The target is a glycoside hydrolase family 97 C-terminal domain-containing protein from Shewanella baltica, possibly just one domain of it, and the binder is an 80-residue helical minibinder. Every structure and binding effect here comes from computation, not measurement.

Target sequence: MKTVPTFVKSVMQQLPTHWDESRFIAGYPGKLAVFARRAGDTWFVTGINGEAEAKTITLDLSFLQTMGGNIEMIVSDGERGFQTHKVVLSAKTEIKLQGNDGFIIRITPKS

Starting design: MDDKEEEKMIFLFLLFVEILEEMKKREDEEFMKEFLKEMAKPFKKYWKKLSDKSKSLIEELFEENGFGKEIYEELIKYIQ

Modelled complex:
């Protein structure tokens, strides 16, 4: 039984092996990459900050505004690598990222 | 390397593999090359700090899940 940090193992178990749809959300070579992918009714927005400085980015996630439900943001700068974070899904969704770090936002429909 | 640093690096490898797979699918070769260049430096630094045991655990993680194995293997060759 190989030991893997619980937070990372949980993330990998949540990731689908097949995606129904994907969208490039934001990016600049070497600095930022953010995309959104859907499997069934669940969306995952994944992003990485390629710069050393922490930053706040603004994303257009308006296409997800009507989803509702549970929104879970997974970041590595939390106490145990996982942190539930309130994210307003809008044309101006703000995400705070540490340097050389990233996030996954999981959007699951309510019921 | 403490548990927090190890978790962060494994998380970043996961995310980096995710991004590289998406870039490869979109055939955005220039974006992928620039992203690899900028991200390789911190990954190389972290990789050097990992014990051989930790490296084996990370490798087994990608092999056991099948997810991103090919991209992970290319990334490791690039950062060594």
């Amino acid at each position: 039984m190989k030991t893997v940090p619980t937070f990372v193992k949980s993330v990998m178990q949540q990731l689908p092996t097949h995606w129904d749809e994907s969208r490039f959300i934001a990016g600049y070579p070497g600095k930022l990459a953010v995309f959104a992918r859907r499997a069934g009714d669940t969306w995952f927005v994944t992003g990485i900050n390629g710069e050393a400085e922490a930053k706040t980015i603004t994303l257009d996630l308006s296409f997800l505004q009507t989803m509702g439900g549970n929104i879970e943001m997974i970041v590595s700068d939390g106490e145990r690598g996982f942190q539930t974070h309130k994210v307003v899904l809008s044309a101006k969704t703000e995400i705070k990222l540490q340097g050389n770090d990233g996030f996954i936002i999981r959007i699951t429909p309510k019921s | 390397m403490d548990d927090k640093e190890e978790e962060k690096m494994i998380f970043l490898f996961l995310l980096f593999v995710e991004i590289l797979e998406e870039m490869k699918k979109r055939e955005d070769e220039e974006f992928m090359k620039e992203f690899l260049k900028e991200m390789a430096k911190p990954f190389k630094k972290y990789w050097k700090k990992l014990s051989d045991k930790s490296k084996s655990l990370i490798e087994e993680l990608f092999e056991e899940n099948g997810f991103g194995k090919e991209i992970y293997e290319e990334l490791i060759k690039y950062i060594q």

The binder's first helix lies along the target's strands, with F11, L15 and I19 against a nonpolar surface that includes target F35, I48, I74 and I104. Farther along, binder E18 pairs with target R37, while binder E22 and R26 hydrogen-bond to target S22. The second helix covers the target's P29–G30 loop, and the third meets target V4 and M12. This design is the first lead.

Problem: If the L15V, K25R, K53D variant were built, would it be expected to outbind the starting design?

Solution: Most likely, yes. In the first helix, the smaller V15 keeps leucine's hold on target I48 and I104 but gives up G102. Binder R25 comes near the like-charged target R37, and D53, in the third helix, makes no lasting contact. These contacts hardly explain the gain, although elsewhere binder F35 picks up target P29 and K31, and binder L57 reaches target V4. All three changes carry forward in the current lead.

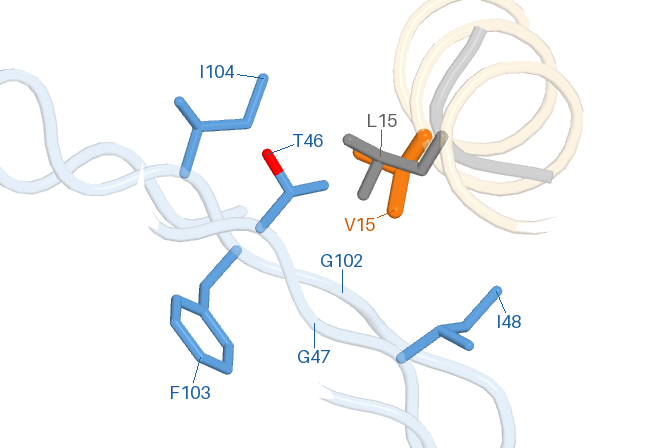
L15V near target I48, G102 and I104, with the old side chain gray, the new one orange and target residues blue. Each close-up shows one of several predicted models, with close polar atoms joined by dashes; the text follows the consensus of the predictions, so the two can differ.

Problem: Is the L14E, F67M variant predicted to lose or gain affinity relative to the current lead?

Solution: It loses predicted affinity. Binder L14, in the first helix, rests against target V11, M12 and L15, whereas glutamate keeps only M12. A charge probably suits this greasy patch poorly. Binder loop residue 67 also loses its faint touch on target L15 and P16. The lead stands.

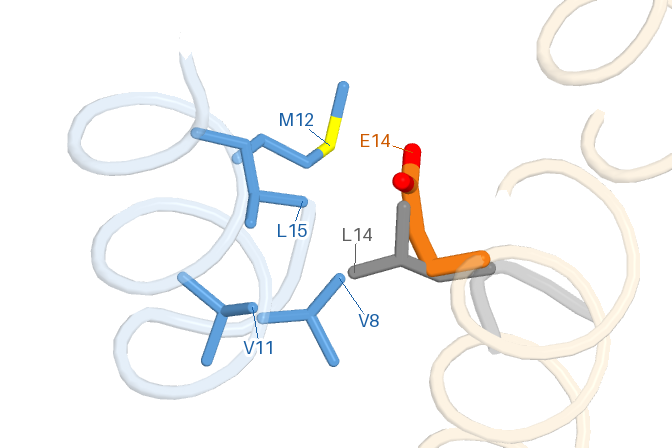
L14E beside target V8, V11, M12 and L15.

Problem: Do E6D, M39L and F62L disrupt the binder's modelled association with the target?

Solution: Yes, modelled association weakens. In the second helix, L39 retains target I48 and N100 but misses G50, which methionine reaches. In the third, L62 loses phenylalanine's contact with target M12. Binder position 6 has no stable contact either way, so thinner packing is the likelier cause. None of the changes is kept.

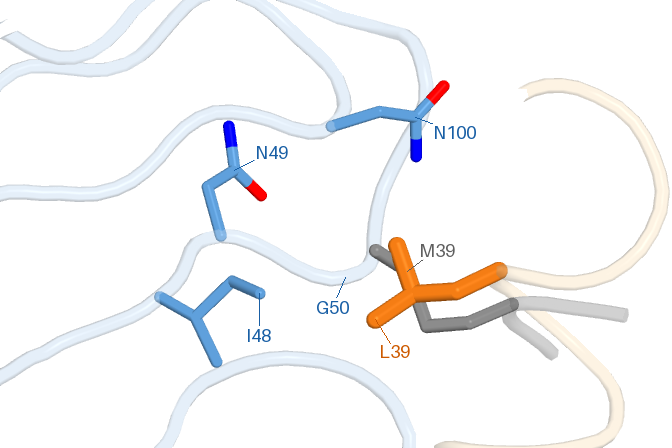
M39L with target I48, G50 and N100.

Problem: Should E22F with E34I be considered a gain-of-binding variant?

Solution: No, predicted binding falls sharply, and no reliable pose emerges. In the lead, first-helix E22 hydrogen-bonds to target S22, forms a salt bridge with target R37 and lies against target F35. Phenylalanine can supply neither polar bond. The second-helix change also replaces a contact with target P29, so the cause is not isolated. The lead stays.

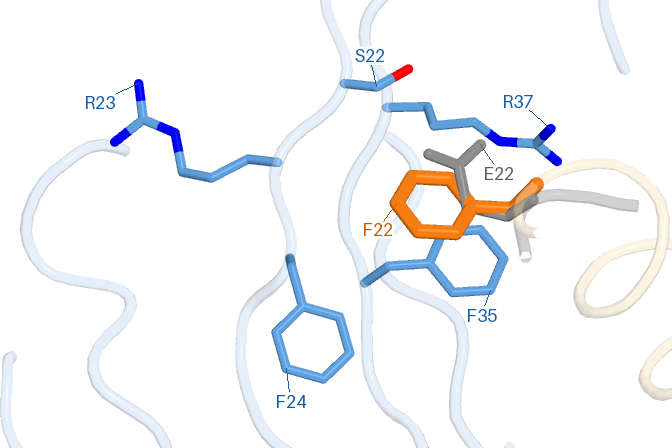
E22F near target S22, F35 and R37.

Problem: Would an E18D, E22K variant be expected to bind better than the current lead?

Solution: Probably not; it would fall far short, with no dependable placement on the target. Both first-helix glutamates form salt bridges with target R37. Aspartate shortens one, and lysine reverses the other's charge, plausibly turning attraction into repulsion. Both changes are dropped.

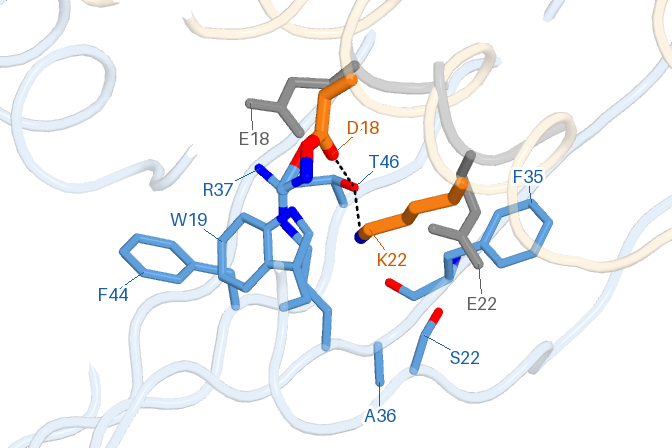
E18D and E22K around target S22, F35 and R37.

Problem: Does the F11L, E22R variant lose or gain predicted affinity?

Solution: It loses a great deal in the prediction, and its pose is uncertain. Binder F11 normally nestles among target F7, I74, F82, F103 and I104, a pocket that leucine may underfill. Arginine at binder position 22 would put a positive charge beside target R37. Either could be responsible, and the lead is unchanged.

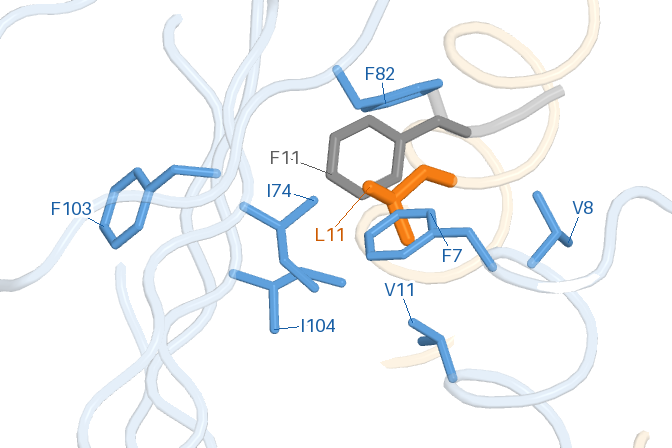
F11L among target F7, I74, F82, F103 and I104.

Problem: Are E22D, R26N and F35H predicted to disrupt association?

Solution: Yes, predicted association is severely disrupted, leaving no trustworthy pose. In the lead, binder E22 and R26 both hydrogen-bond to target S22, and their shorter replacements may not reach it. Binder F35, in the second helix, spreads across target P29 through A33 and I48, where histidine would be more polar. The effects cannot be separated, and the variant is set aside.

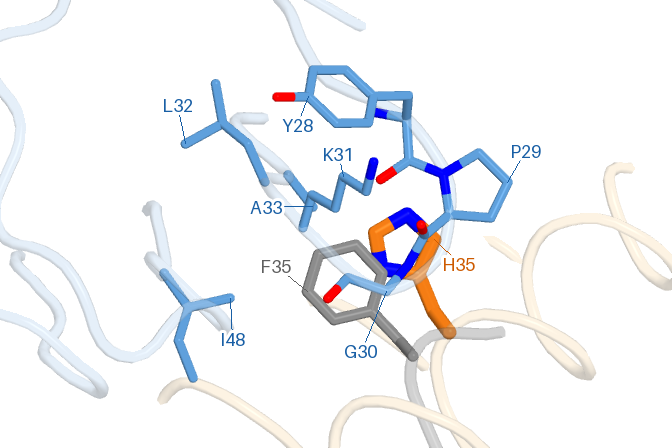
F35H facing target P29 through A33 and I48.

Problem: Does F35V with F62Q count as a predicted gain of binding?

Solution: No, it is computed to lose binding. Valine at binder position 35 only grazes target G30, giving up the ring's broad coverage. Q62 loses target M12, as leucine did at that position. Both changes remove packing, so the contacts alone cannot say which matters. The lead holds.

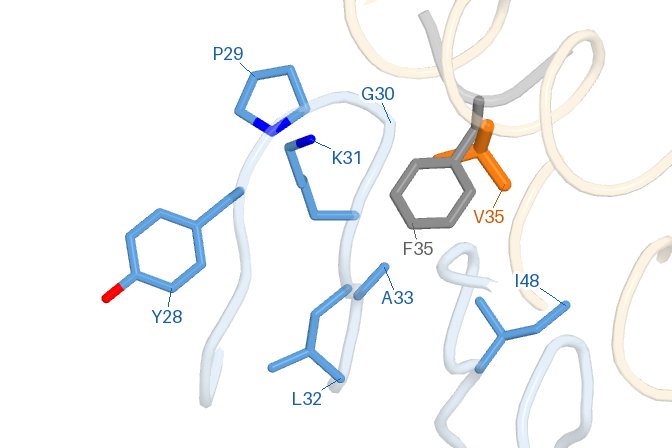
F35V beside target G30, L32, A33 and I48.

Problem: If built, would the E7K, F11R variant be expected to beat the current lead?

Solution: Probably not; it would fall short. Binder R11 leaves the nonpolar pocket to lie against target V75 and S76 and form a salt bridge with D101. A turn earlier, binder K7 gives up target P5 and F82 and merely brushes T3 and V4. The new ion pair apparently cannot repay the lost packing, and neither change is kept.

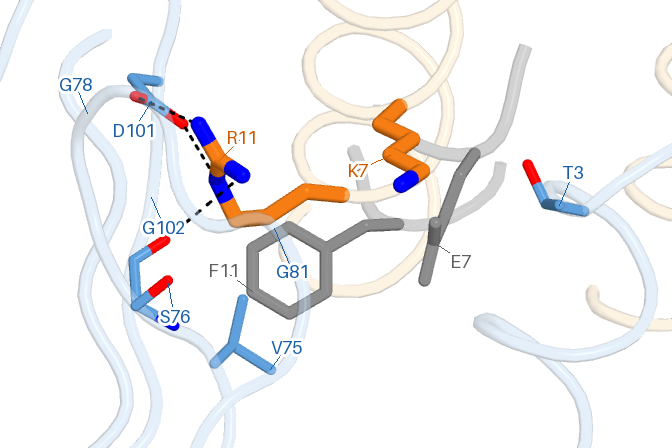
F11R and E7K with target T3, V75, S76 and D101.

Problem: Which way does predicted affinity move with M23Q and P42D?

Solution: Predicted affinity goes down. First-helix Q23 still touches target F35, though an amide may suit that ring less well than methionine does. In the second helix, D42 scarcely meets target N100, against which proline sits closely. Binder R26 also loses target F24. The lead remains.

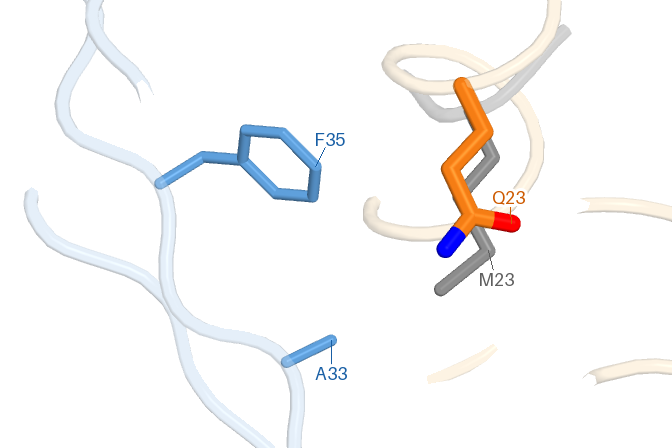
M23Q next to target A33 and F35.

Problem: Do L12V and F35T disrupt the modelled association?

Solution: No, modelled association is about the same. First-helix V12 keeps leucine's contact with target D101. Binder T35 only skims target P29 and G30, while binder E21 gains a salt bridge with target R37. The ring at binder position 35 therefore looks replaceable, at least in this combination, which shifts suspicion for the F35V, F62Q result toward position 62. The tie leaves the lead in place.

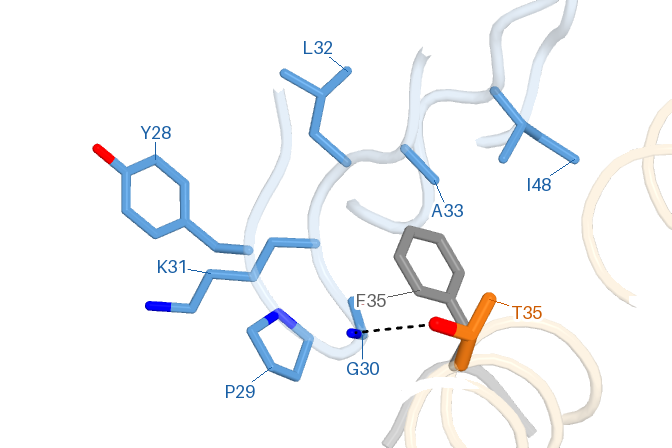
F35T near target P29, G30 and I48.

Problem: Should F31M with N65F be classed as a gain-of-binding variant?

Solution: Yes, it is predicted to gain binding. In the third helix, F65 keeps asparagine's contact with target M12 and adds Q13, plausibly covering that helical surface better. In the second, M31 retains only target P29, shedding F24, G27, Y28 and A33. The contacts make N65F the more obvious contributor, but neither change is tested alone. Both carry forward into the new lead.

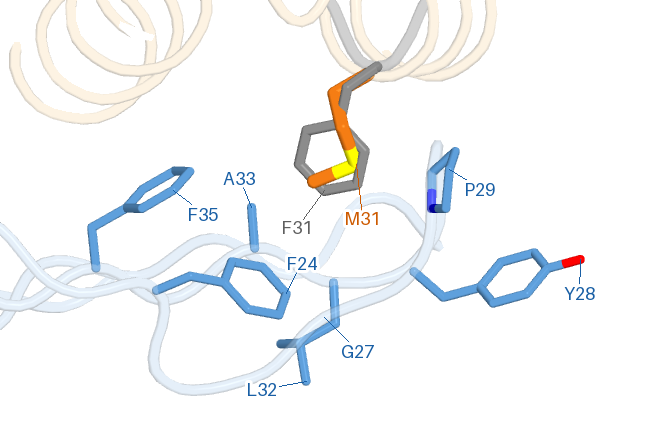
F31M with target F24, Y28, P29 and A33.

Problem: Would a K8Q, E22D variant be expected to outbind the current lead?

Solution: Probably not; it would fall well behind, and no convincing pose is found. Glutamine removes the charge from binder K8, which lies against target S76. Binder D22 keeps its charge but may be too short to span target S22 and R37. Every variant altering E22 fares this badly despite different companion changes, which suggests that glutamate itself matters. The lead stands.

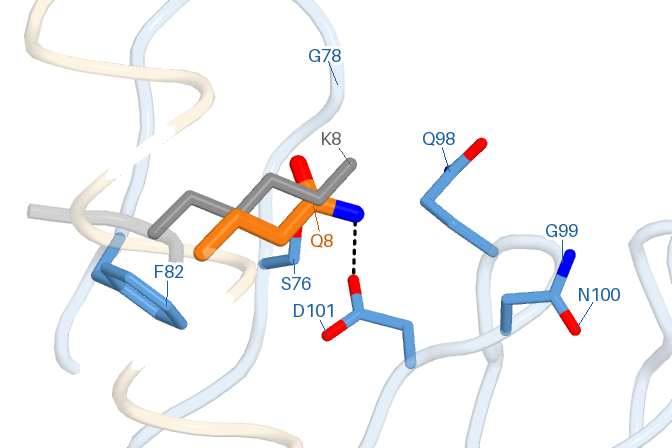
K8Q near target S76, G78 and D101.

Problem: Is the V15Y, M39H, S54Y variant predicted to lose or gain affinity?

Solution: It loses predicted affinity heavily and has no reliable pose. Binder V15 fits against target I48 and I104, where tyrosine is probably too bulky. Histidine replaces the flexible binder M39 beside target I48, G50 and N100, and third-helix S54 hardly meets target K2 to begin with. Crowding is plausible but unconfirmed, and all three changes are dropped.

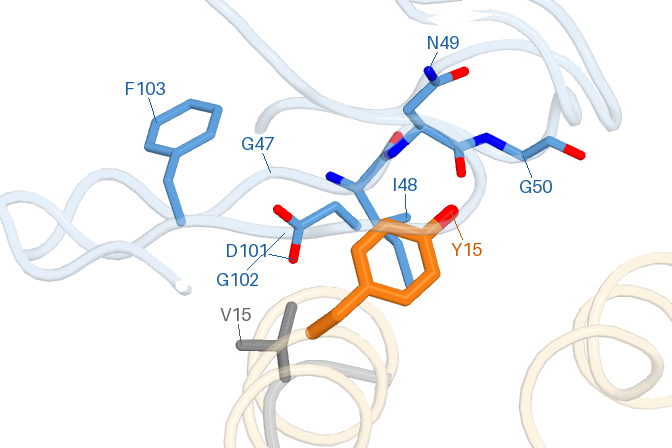
V15Y overlaid on the lead's pose, beside target I48, G102 and F103.

Problem: Do D3A and F11N disrupt association in the model?

Solution: Yes, modelled association is weakened. Binder N11 touches target F7 and F82 but lacks the ring's contacts with I74, V75 and G102 through I104. Near the binder's N-terminus, A3 loses only a glancing contact with target K2. A small polar side chain in a nonpolar pocket is the likelier problem. The lead is retained.

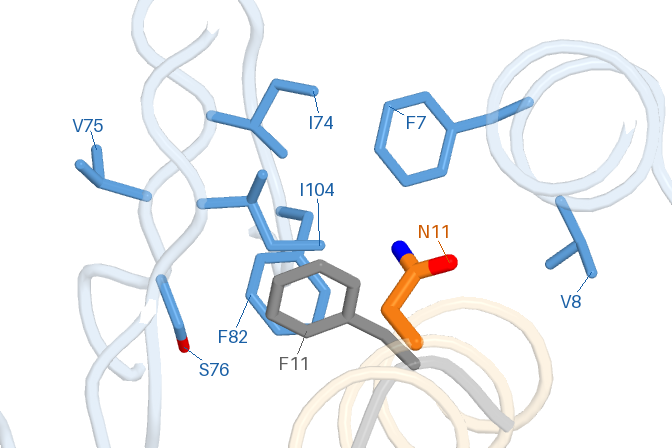
F11N among target F7, I74, F82 and I104.

Problem: Is K8L, I19Y, L57I a predicted gain-of-binding variant?

Solution: No, predicted binding drops steeply, and the binder cannot be placed with confidence. First-helix I19 lies against target F35, T46, G47 and I48, a strand surface that may have no room for tyrosine. The other changes alter binder residues touching target S76 and V4, so they could contribute too. None is kept.

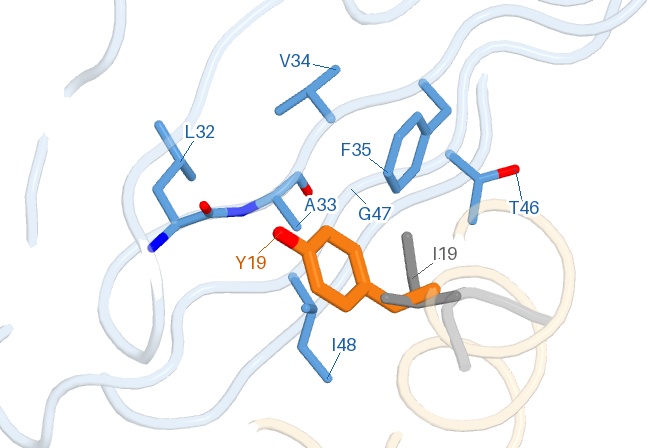
I19Y overlaid on the lead's pose, near target F35, T46, G47 and I48.

Problem: If the K8L, M31W variant were made, would it be expected to beat the current lead?

Solution: Probably not; it would fall short. Binder L8 leaves target S76 and only brushes D77, G78, F82 and D101, a largely polar neighborhood probably better suited to lysine. Binder W31 adds target F24 and F35 to its P29 contact, yet the pair still trails. Because K8L allows a pose here, it alone seems unlikely to explain the previous collapse. The lead stays.

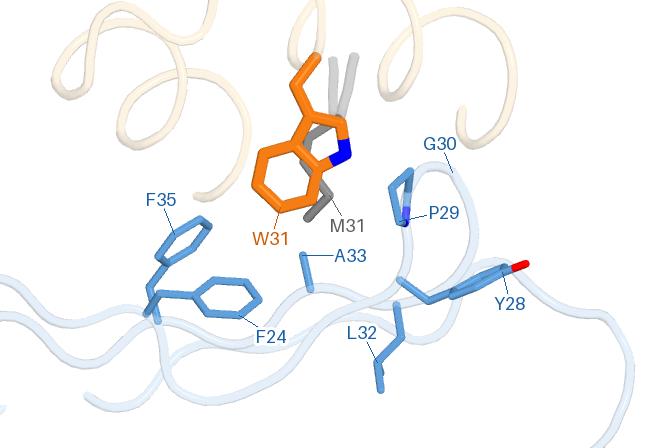
M31W beside target F24, P29 and F35.

Problem: Does predicted affinity fall or rise with E18L and E38N?

Solution: Predicted affinity rises. Binder L18 gives up the salt bridge with target R37 but keeps target L15, adds T46 and makes a backbone hydrogen bond with R37. Second-helix N38 stays against target G30 and now hydrogen-bonds to its backbone. Elsewhere, binder D2 pairs with target R80, and binder K4 and K8 hydrogen-bond to target G81 and S76, respectively. Added packing and polar bonds may together outweigh the lost ion pair. Both changes carry forward.

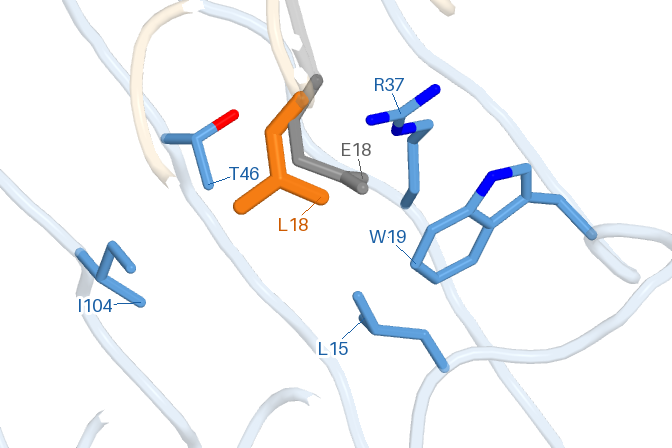
E18L with target L15, R37 and T46.

This variant is the best overall. It carries L15V, E18L, K25R, F31M, E38N, K53D and N65F, has a confidently modelled interface, and is predicted to bind far better than the starting design.

Final design: MDDKEEEKMIFLFLVFVLILEEMKRREDEEMMKEFLKNMAKPFKKYWKKLSDDSKSLIEELFEEFGFGKEIYEELIKYIQ

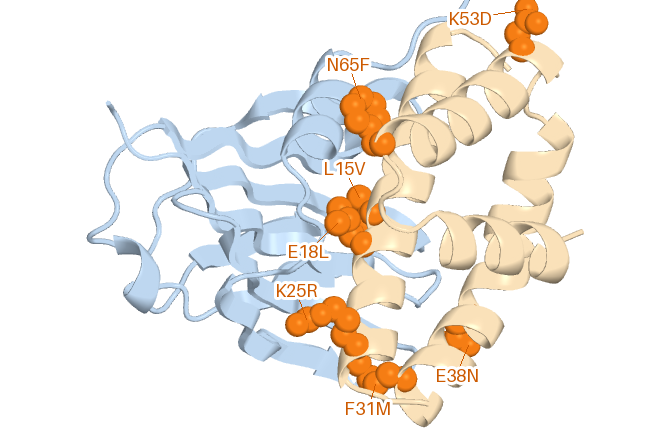
The whole final complex, with the target pale blue, the binder pale orange and side chains that differ from the start shown as orange spheres.

Since the changes come in groups, each position's preference is an inference. The predictions favor a nonpolar face on the binder's first helix: an aromatic F11 in the pocket around target I74, F82 and I104, L14 against target V11 and M12, and compact aliphatic residues at 15 and 19 over target I48. The clearest polar preference is binder E22, which links target S22 and R37, with binder R26 alongside. Binder position 18 accepts leucine, and lysine appears to suit position 8 near target S76 and D101.

On the other helices, the predictions favor binder M39 beside target I48, N38 at the backbone of target G30, and phenylalanines at binder positions 62 and 65 around target M12. Large rings at binder positions 31 and 35 seem optional. They disfavor replacing binder E22, even with aspartate, putting polar or charged residues at 11 or 14, shrinking 62, and fitting tyrosine into 15 or 19.